User: The target is an HTH luxR-type domain-containing protein from the PVC group.

Target sequence: MKQRVLLQVGESSDGEVPPDLTLLSNRELEVFQLIGRGRQTREIADSLNLSVKTIETYRGNIKAKLKLDTSTDLICRAVRWAVEQGLQ

Starting binder: SVEAVLDELEELERAPLERVRRLVREEEQEGGSGDVEEELDSIVTQLIRRRYEALERANADLSEEQRRQVRRAIMDLPYRVVAEFRRLRAEAAQ

Modelled complex:
């Protein structure tokens, strides 16, 4: 029974969400955060009780919304966000 | 101690950089037939995870200043690995 980052995503990011990340849904932002912490697709799916296919869809949507070309670009952007949240 | 944490982080950095160099060499020899971007994704993801695990083990003993220092290293590392990969690909293409 794991309470995950959901509250953290909506609460801990108040007023400091970068403009491009405001395009992400709450669920997409949650996935994005987990990517930045080094979680692979299967691990994210397990953590959120979702299918791997659903997580892959979220990753694709995030890349499209943020105009990122590669999965590695997605990871690097997600790392920046995750670190910025830990710096507060 | 912060020296032990920084040494551990530096050591974790070596393997990913060597894997990236190997990945580029293999791409050149095999004509880019593999999943180079997926391999890079995996290398970077594992590095991020190992760094967070190392930080978690050491975090209780660090001052706020030391924590900021370590956090900056974590933030920069995936960019450095990706930049090295891209640099090596560009050199190989010449």
């Amino acid at each position: 029974m794991k309470q995950r980052v959901l509250l953290q995503v909506g609460e801990s990011s108040d007023g400091e969400v970068p403009p491009d990340l405001t395009l992400l849904s709450n669920r997409e932002l949650e996935v994005f955060q987990l990517i930045g912490r080094g979680r692979q697709t299967r691990e994210i799916a397990d953590s959120l009780n979702l299918s791997v296919k659903t997580i892959e869809t979220y990753r694709g949507n995030i890349k499209a919304k943020l105009k990122l070309d590669t999965s590695t670009d997605l990871i690097c952007r997600a790392v920046r966000w995750a670190v910025e949240q830990g710096l507060q | 101690s912060v020296e032990a944490v920084l040494d551990e982080l530096e050591e974790l950095e070596r393997a990913p950089l060597e894997r990236v160099r190997r990945l580029v060499r293999e791409e050149e020899q095999e004509g880019g037939s593999g999943d180079v971007e997926e391999e890079l994704d995996s290398i970077v993801t594992q590095l991020i995870r190992r760094r967070y695990e190392a930080l978690e083990r050491a975090n209780a003993d660090l001052s706020e200043e030391q924590r900021r220092q370590v956090r900056r290293a974590i933030m920069d590392l995936p960019y450095r690995v990706v930049a090295e990969f891209r640099r090596l690909r560009a050199e190989a293409a010449q």

Expert: All structures and outcomes here come from computation, not from experiment.

User: What happens with asparagine in place of both Arg49 and Met75 in the binder?

Expert: Arg49 forms a salt bridge with target Glu43, and Met75 rests against target Val83. The mutant ranks lower than the starting design, our baseline. It has no reliable predicted placement, but short, neutral asparagine probably replaces neither the charge nor the hydrophobic contact.

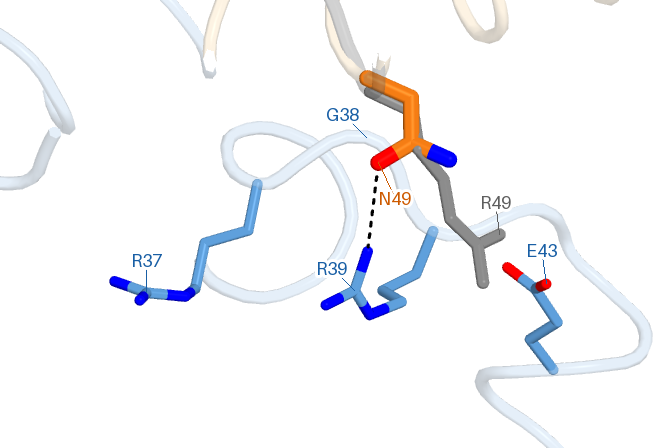
Asparagine (orange) in place of binder Arg49 (gray), with target Arg39 and Glu43 (blue). The close-ups each come from a single predicted structure, whose polar contacts are dashed; some don't hold up in repeat predictions, and the text doesn't count them.

User: And tyrosine in place of Arg71, methionine in place of Tyr79 and leucine in place of Arg86?

Expert: On the target, Arg71 touches Leu87, Tyr79 hydrogen-bonds to the Cys76 backbone, and Arg86 pairs with Asp73. The modelled interaction gets weaker. The new contacts are uncertain, though neither polar link could survive these swaps.

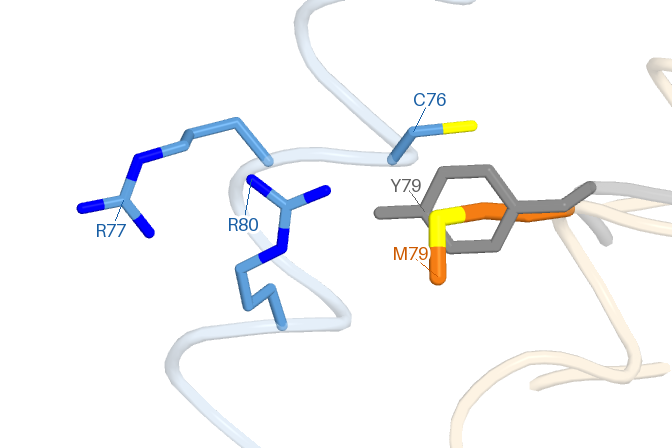
Methionine in place of Tyr79, with target Cys76 and Arg80.

User: Phenylalanine in place of Leu40, lysine in place of Arg49 and histidine in place of Arg71?

Expert: The originals meet target Thr72, Glu43 and Leu87, respectively. The predicted loss is large, with no dependable structure. Keeping a positive charge at position 49 is not enough in this combination.

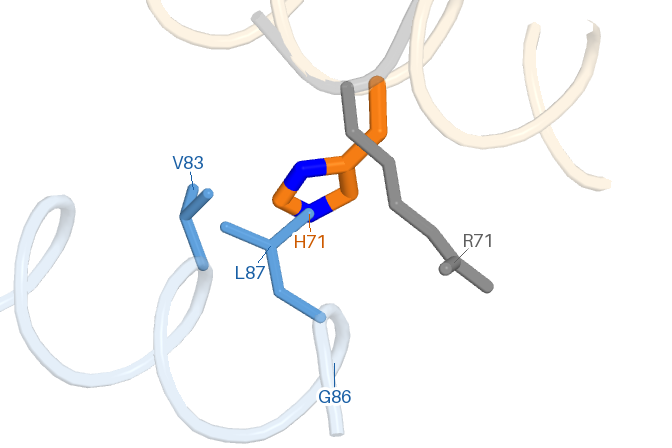
Histidine in place of Arg71, overlaid on the baseline pose, with target Val83 and Leu87.

User: Methionine in place of Leu40 and serine in place of Arg86?

Expert: Leu40 lies against target Thr72, and Arg86 bridges to neighbouring Asp73. This mutant ranks lower. Its geometry is unresolved, but losing the charge pair is a plausible cause.

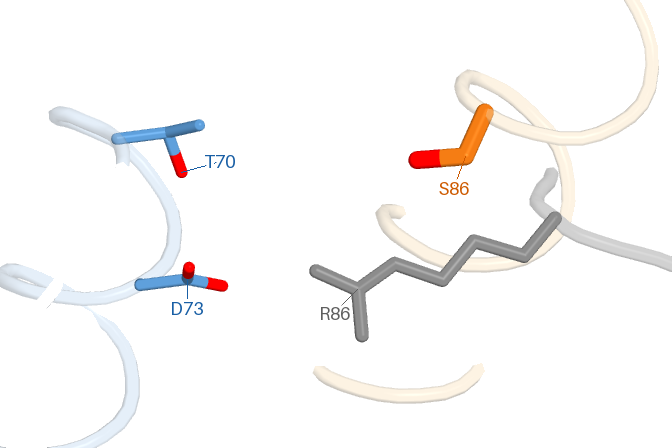
Serine in place of Arg86, with target Thr70 and Asp73.

User: What about methionine in place of Leu40, lysine in place of Tyr52 and glutamate in place of Tyr79?

Expert: The old side chains contact target Thr72, Arg37 and Cys76. The ranking is essentially unchanged, and the baseline stays. Met40 and Lys52 only graze the target, while Glu79 keeps touching Cys76 and adds a salt bridge to target Arg80, perhaps offsetting the lost packing.

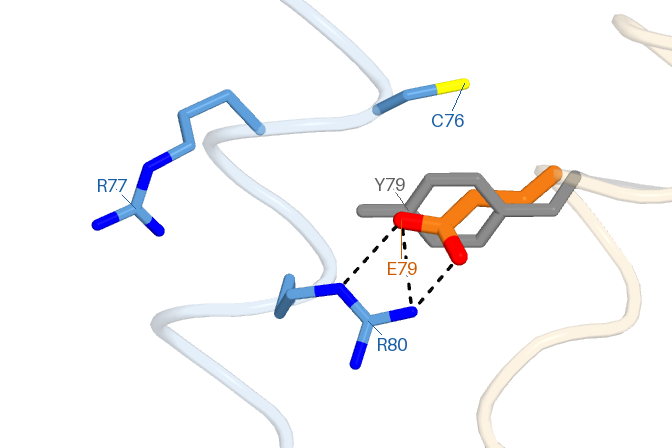
Glutamate in place of Tyr79, with target Cys76 and Arg80.

User: Glutamine in place of Asp41, leucine in place of Tyr52 and tyrosine in place of Arg71?

Expert: Asp41 pairs with target Arg59 and touches Ile75; the others meet target Arg37 and Leu87. The result is a predicted loss. No clear pose emerges, though neutralising Asp41 may contribute.

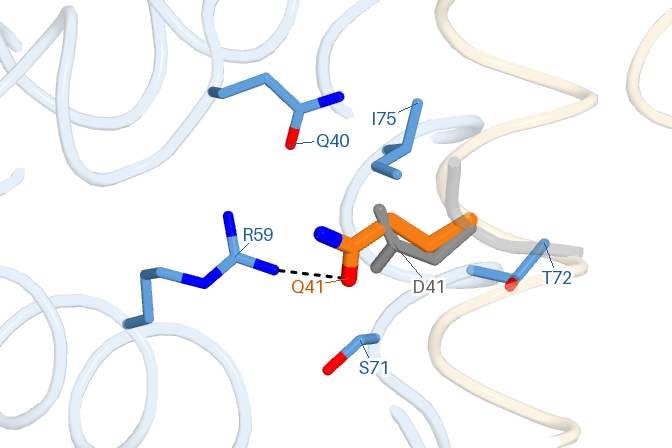
Glutamine in place of Asp41, with target Arg59 and Ile75.

User: Threonine in place of Glu37 and phenylalanine in place of Ile48?

Expert: Glu37 skims target Thr70 and Thr72, while Ile48 nestles against target Arg37, Gly38 and Val79. The modelled interaction gets much weaker. The ring may be too bulky there, but no trustworthy structure confirms that.

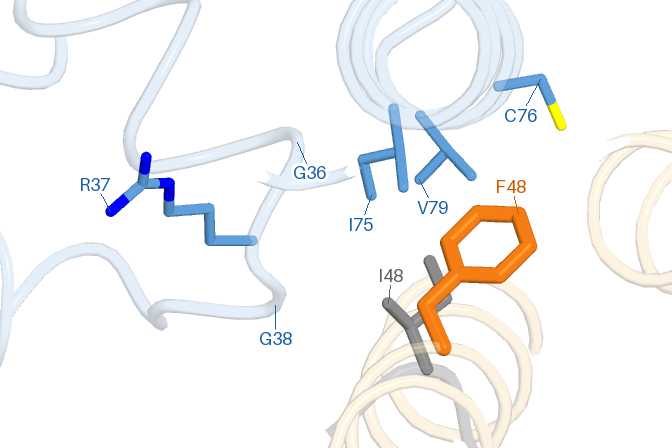
Phenylalanine in place of Ile48, with target Arg37, Gly38 and Val79.

User: Leucine in place of Arg49 and tyrosine in place of Met75?

Expert: Their target partners are Glu43 and Val83. This ranks lower, with its placement uncertain. Leucine cannot form the salt bridge, which may explain part of the drop.

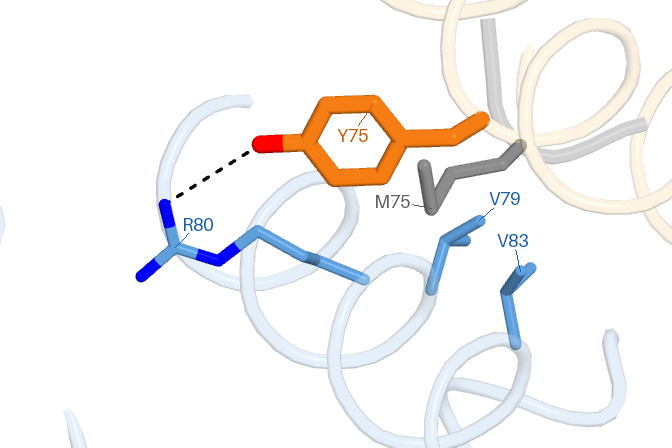
Tyrosine in place of Met75, with target Arg80 and Val83.

User: Isoleucine in place of each of Glu37, Val44 and Tyr79?

Expert: Glu37 brushes target Thr70 and Thr72, Val44 just reaches target Ile75, and Tyr79 hydrogen-bonds to target Cys76. A large predicted loss follows, without reliable contacts to explain it.

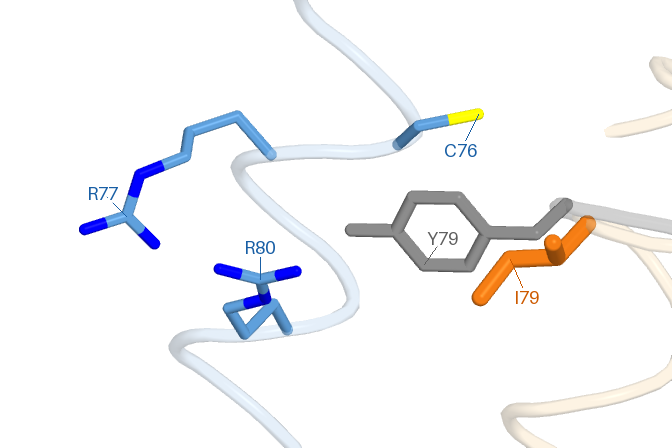
Isoleucine in place of Tyr79, overlaid on the baseline pose, with target Cys76 and Arg80.

User: Leucine in place of Val44, and valine in place of both Ile48 and Met75?

Expert: On the target, Val44 grazes Ile75, Ile48 covers Arg37, Gly38 and Val79, and Met75 meets Val83. This is a predicted gain and becomes the baseline. Leu44 sits against target Thr72 and Ile75, Val48 keeps the same partners, and Val75 adds target Arg80, although binder Tyr79 loses its hydrogen bond. Leucine's longer reach may fill a gap, but the swaps cannot be credited separately.

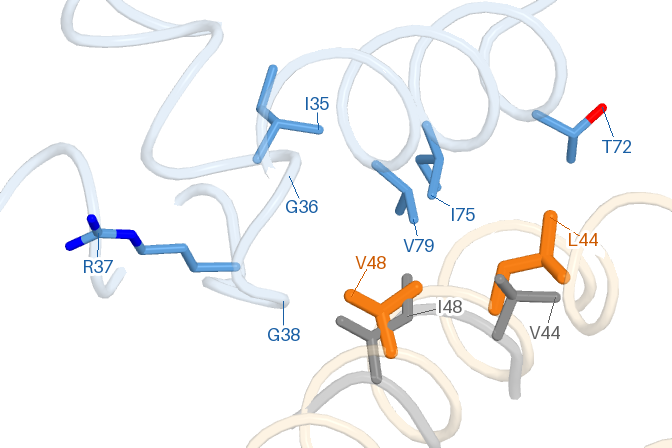
Valine in place of Ile48 and leucine in place of Val44, with target Gly38, Thr72, Ile75 and Val79.

User: Tyrosine in place of Leu40, alanine in place of Asp41 and leucine in place of Arg49?

Expert: Leu40 touches target Thr72, while Asp41 and Arg49 pair with target Arg59 and Glu43. The mutant ranks far lower. Its pose is unsettled, but removing both salt bridges is probably costly.

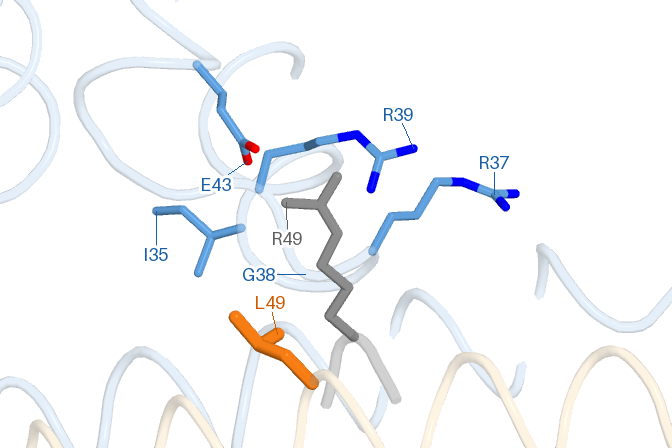
Leucine in place of Arg49, with target Gly38 and Glu43.

User: Histidine in place of Leu47 and tryptophan in place of Asn59?

Expert: Neither original contacts the target consistently. The modelled interaction gets stronger, so both swaps join the baseline. His47 makes no lasting contact, Trp59 only brushes target Leu87, and binder Asp41 slips off target Ile75, so the contacts do not readily explain the gain.

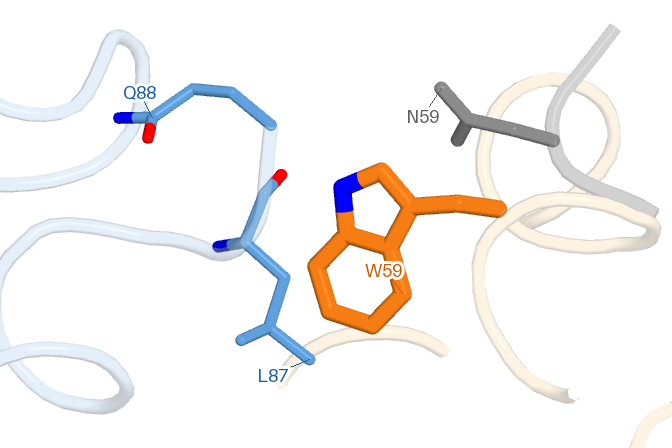
Tryptophan in place of Asn59, with target Leu87 and Gln88.

User: Proline in place of Asp41, arginine in place of Glu64 and lysine in place of Arg86?

Expert: Asp41 links to target Arg59 and Ser71, Arg86 links to target Asp73, and Glu64 has no regular partner. The predicted loss is large. Pro41 merely leans on Ser71, and neither Arg64 nor Lys86 holds a contact. The missing salt bridges probably matter, and proline may also distort its helix.

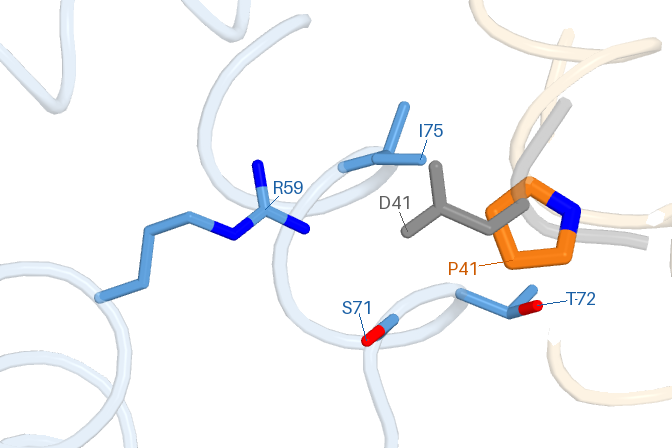
Proline in place of Asp41, with target Arg59 and Ser71.

User: Asparagine in place of Asp41, and isoleucine in place of both Tyr52 and Arg86?

Expert: Asp41 and Arg86 make those same salt bridges, and Tyr52 now hydrogen-bonds to target Arg37 and Gln88. The modelled interaction becomes far weaker. The arrangement is uncertain, but stripping out these polar links is a likely reason.

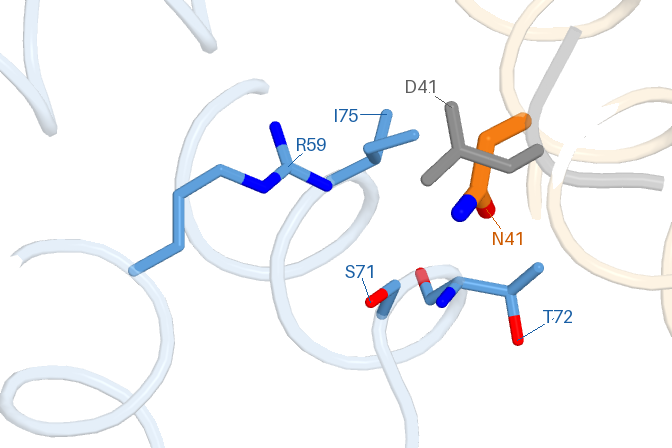
Asparagine in place of Asp41, with target Arg59 and Ser71.

User: Alanine in place of Leu40, glutamine in place of Asp41 and threonine in place of Glu64?

Expert: Leu40 meets target Thr72, Asp41 engages target Arg59 and Ser71, and Glu64 lacks a steady partner. This ranks lower. Ala40 hardly reaches Thr72, and Thr64 gains nothing. Gln41 hydrogen-bonds to Ser71 and touches target Ile75 but loses the salt bridge, suggesting that charge matters here.

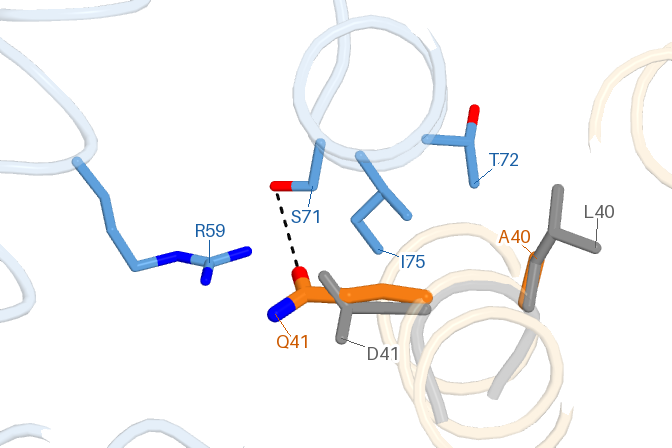
Glutamine in place of Asp41 and alanine in place of Leu40, with target Arg59, Ser71 and Thr72.

User: Serine in place of Leu40, phenylalanine in place of Leu44 and tyrosine in place of Leu55?

Expert: Leu40 and Leu44 share target Thr72, Leu44 also covers target Ile75, and Leu55 has no stable contact. The mutant ranks much lower and cannot be placed reliably. Serine may be too polar and phenylalanine too large for this patch.

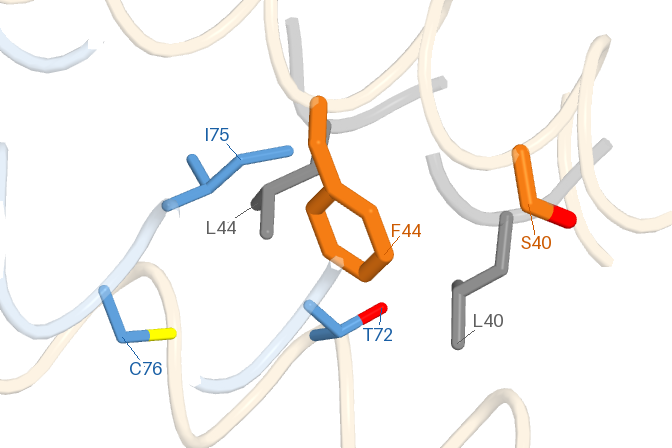
Phenylalanine in place of Leu44 and serine in place of Leu40, with target Thr72 and Ile75.

User: Glutamate in place of Asp41, alanine in place of Leu55 and leucine in place of Ile74?

Expert: Asp41 engages target Arg59 and Ser71, Leu55 lacks a steady partner, and Ile74 touches target Val83. A large predicted gain makes this the baseline. Glu41 keeps the salt bridge while lying against target Ser71 and Ile75, Ala55 grazes target Leu87, and Leu74 stays on Val83. Binder Tyr52 trades target Gln88 for Ala82 and Val83, and binder Glu56 pairs with target Arg37. The longer acid may fit better, and the small alanine may let its neighbours settle closer.

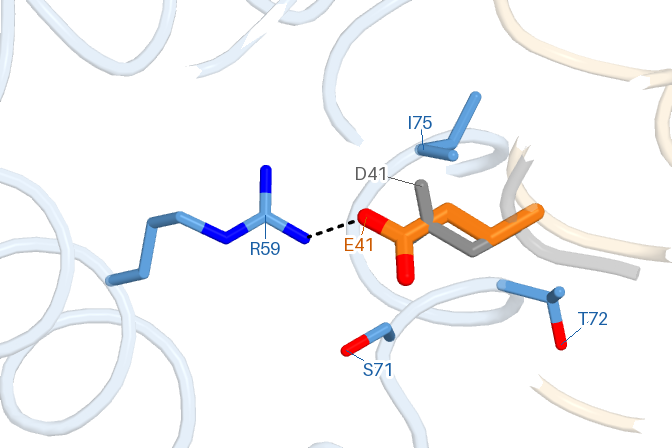
Glutamate in place of Asp41, with target Arg59, Ser71 and Ile75.

User: Arginine in place of Glu41, phenylalanine in place of Arg71 and glutamate in place of Pro78?

Expert: On the target, Glu41 pairs with Arg59, Arg71 meets Val83 and the Leu87 backbone, and Pro78 rests on Cys76 and Val79. The modelled interaction gets much weaker. No dependable pose results, but Arg41 plausibly repels target Arg59, and Glu78 would bring charge onto a hydrophobic patch.

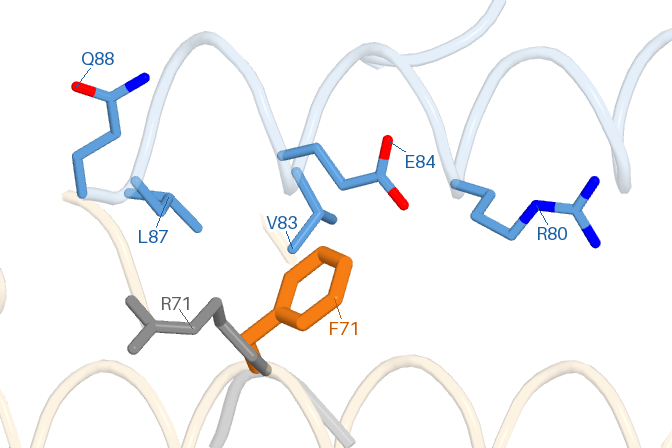
Phenylalanine in place of Arg71, overlaid on the baseline pose, with target Val83 and Leu87.

User: Which design ranks highest overall?

Expert: The one carrying Glu41, Leu44, His47, Val48, Ala55, Trp59, Leu74 and Val75, which ranks far above the start and has a confidently predicted interface.

Final binder: SVEAVLDELEELERAPLERVRRLVREEEQEGGSGDVEEELESILTQHVRRRYEAAERAWADLSEEQRRQVRRALVDLPYRVVAEFRRLRAEAAQ

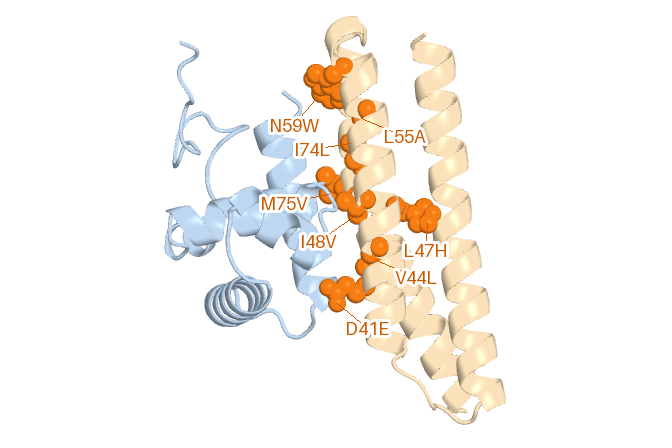
The final complex, with the target pale blue, the binder pale orange and side chains changed from the start as orange spheres.

User: What does this target want from a binder?

Expert: No swap appears alone, so individual preferences are inferred. The predictions favor a largely hydrophobic face along the target helix running from Thr72 to Val83: leucines at binder positions 40, 44 and 74, valines at 48 and 75, Pro78, and tyrosines at 52 and 79. Binder Trp59 and Arg71 extend the contact to target Leu87.

Around that face, they favor complementary charges: binder Glu41 and Glu56 opposite target Arg59 and Arg37, and binder Arg49 and Arg86 opposite target Glu43 and Asp73. In the binder, they disfavor aromatic rings at 40, 44 or 48, shrinking Leu40, losing the acid at 41, and replacing Arg49 or Arg86, even with lysine.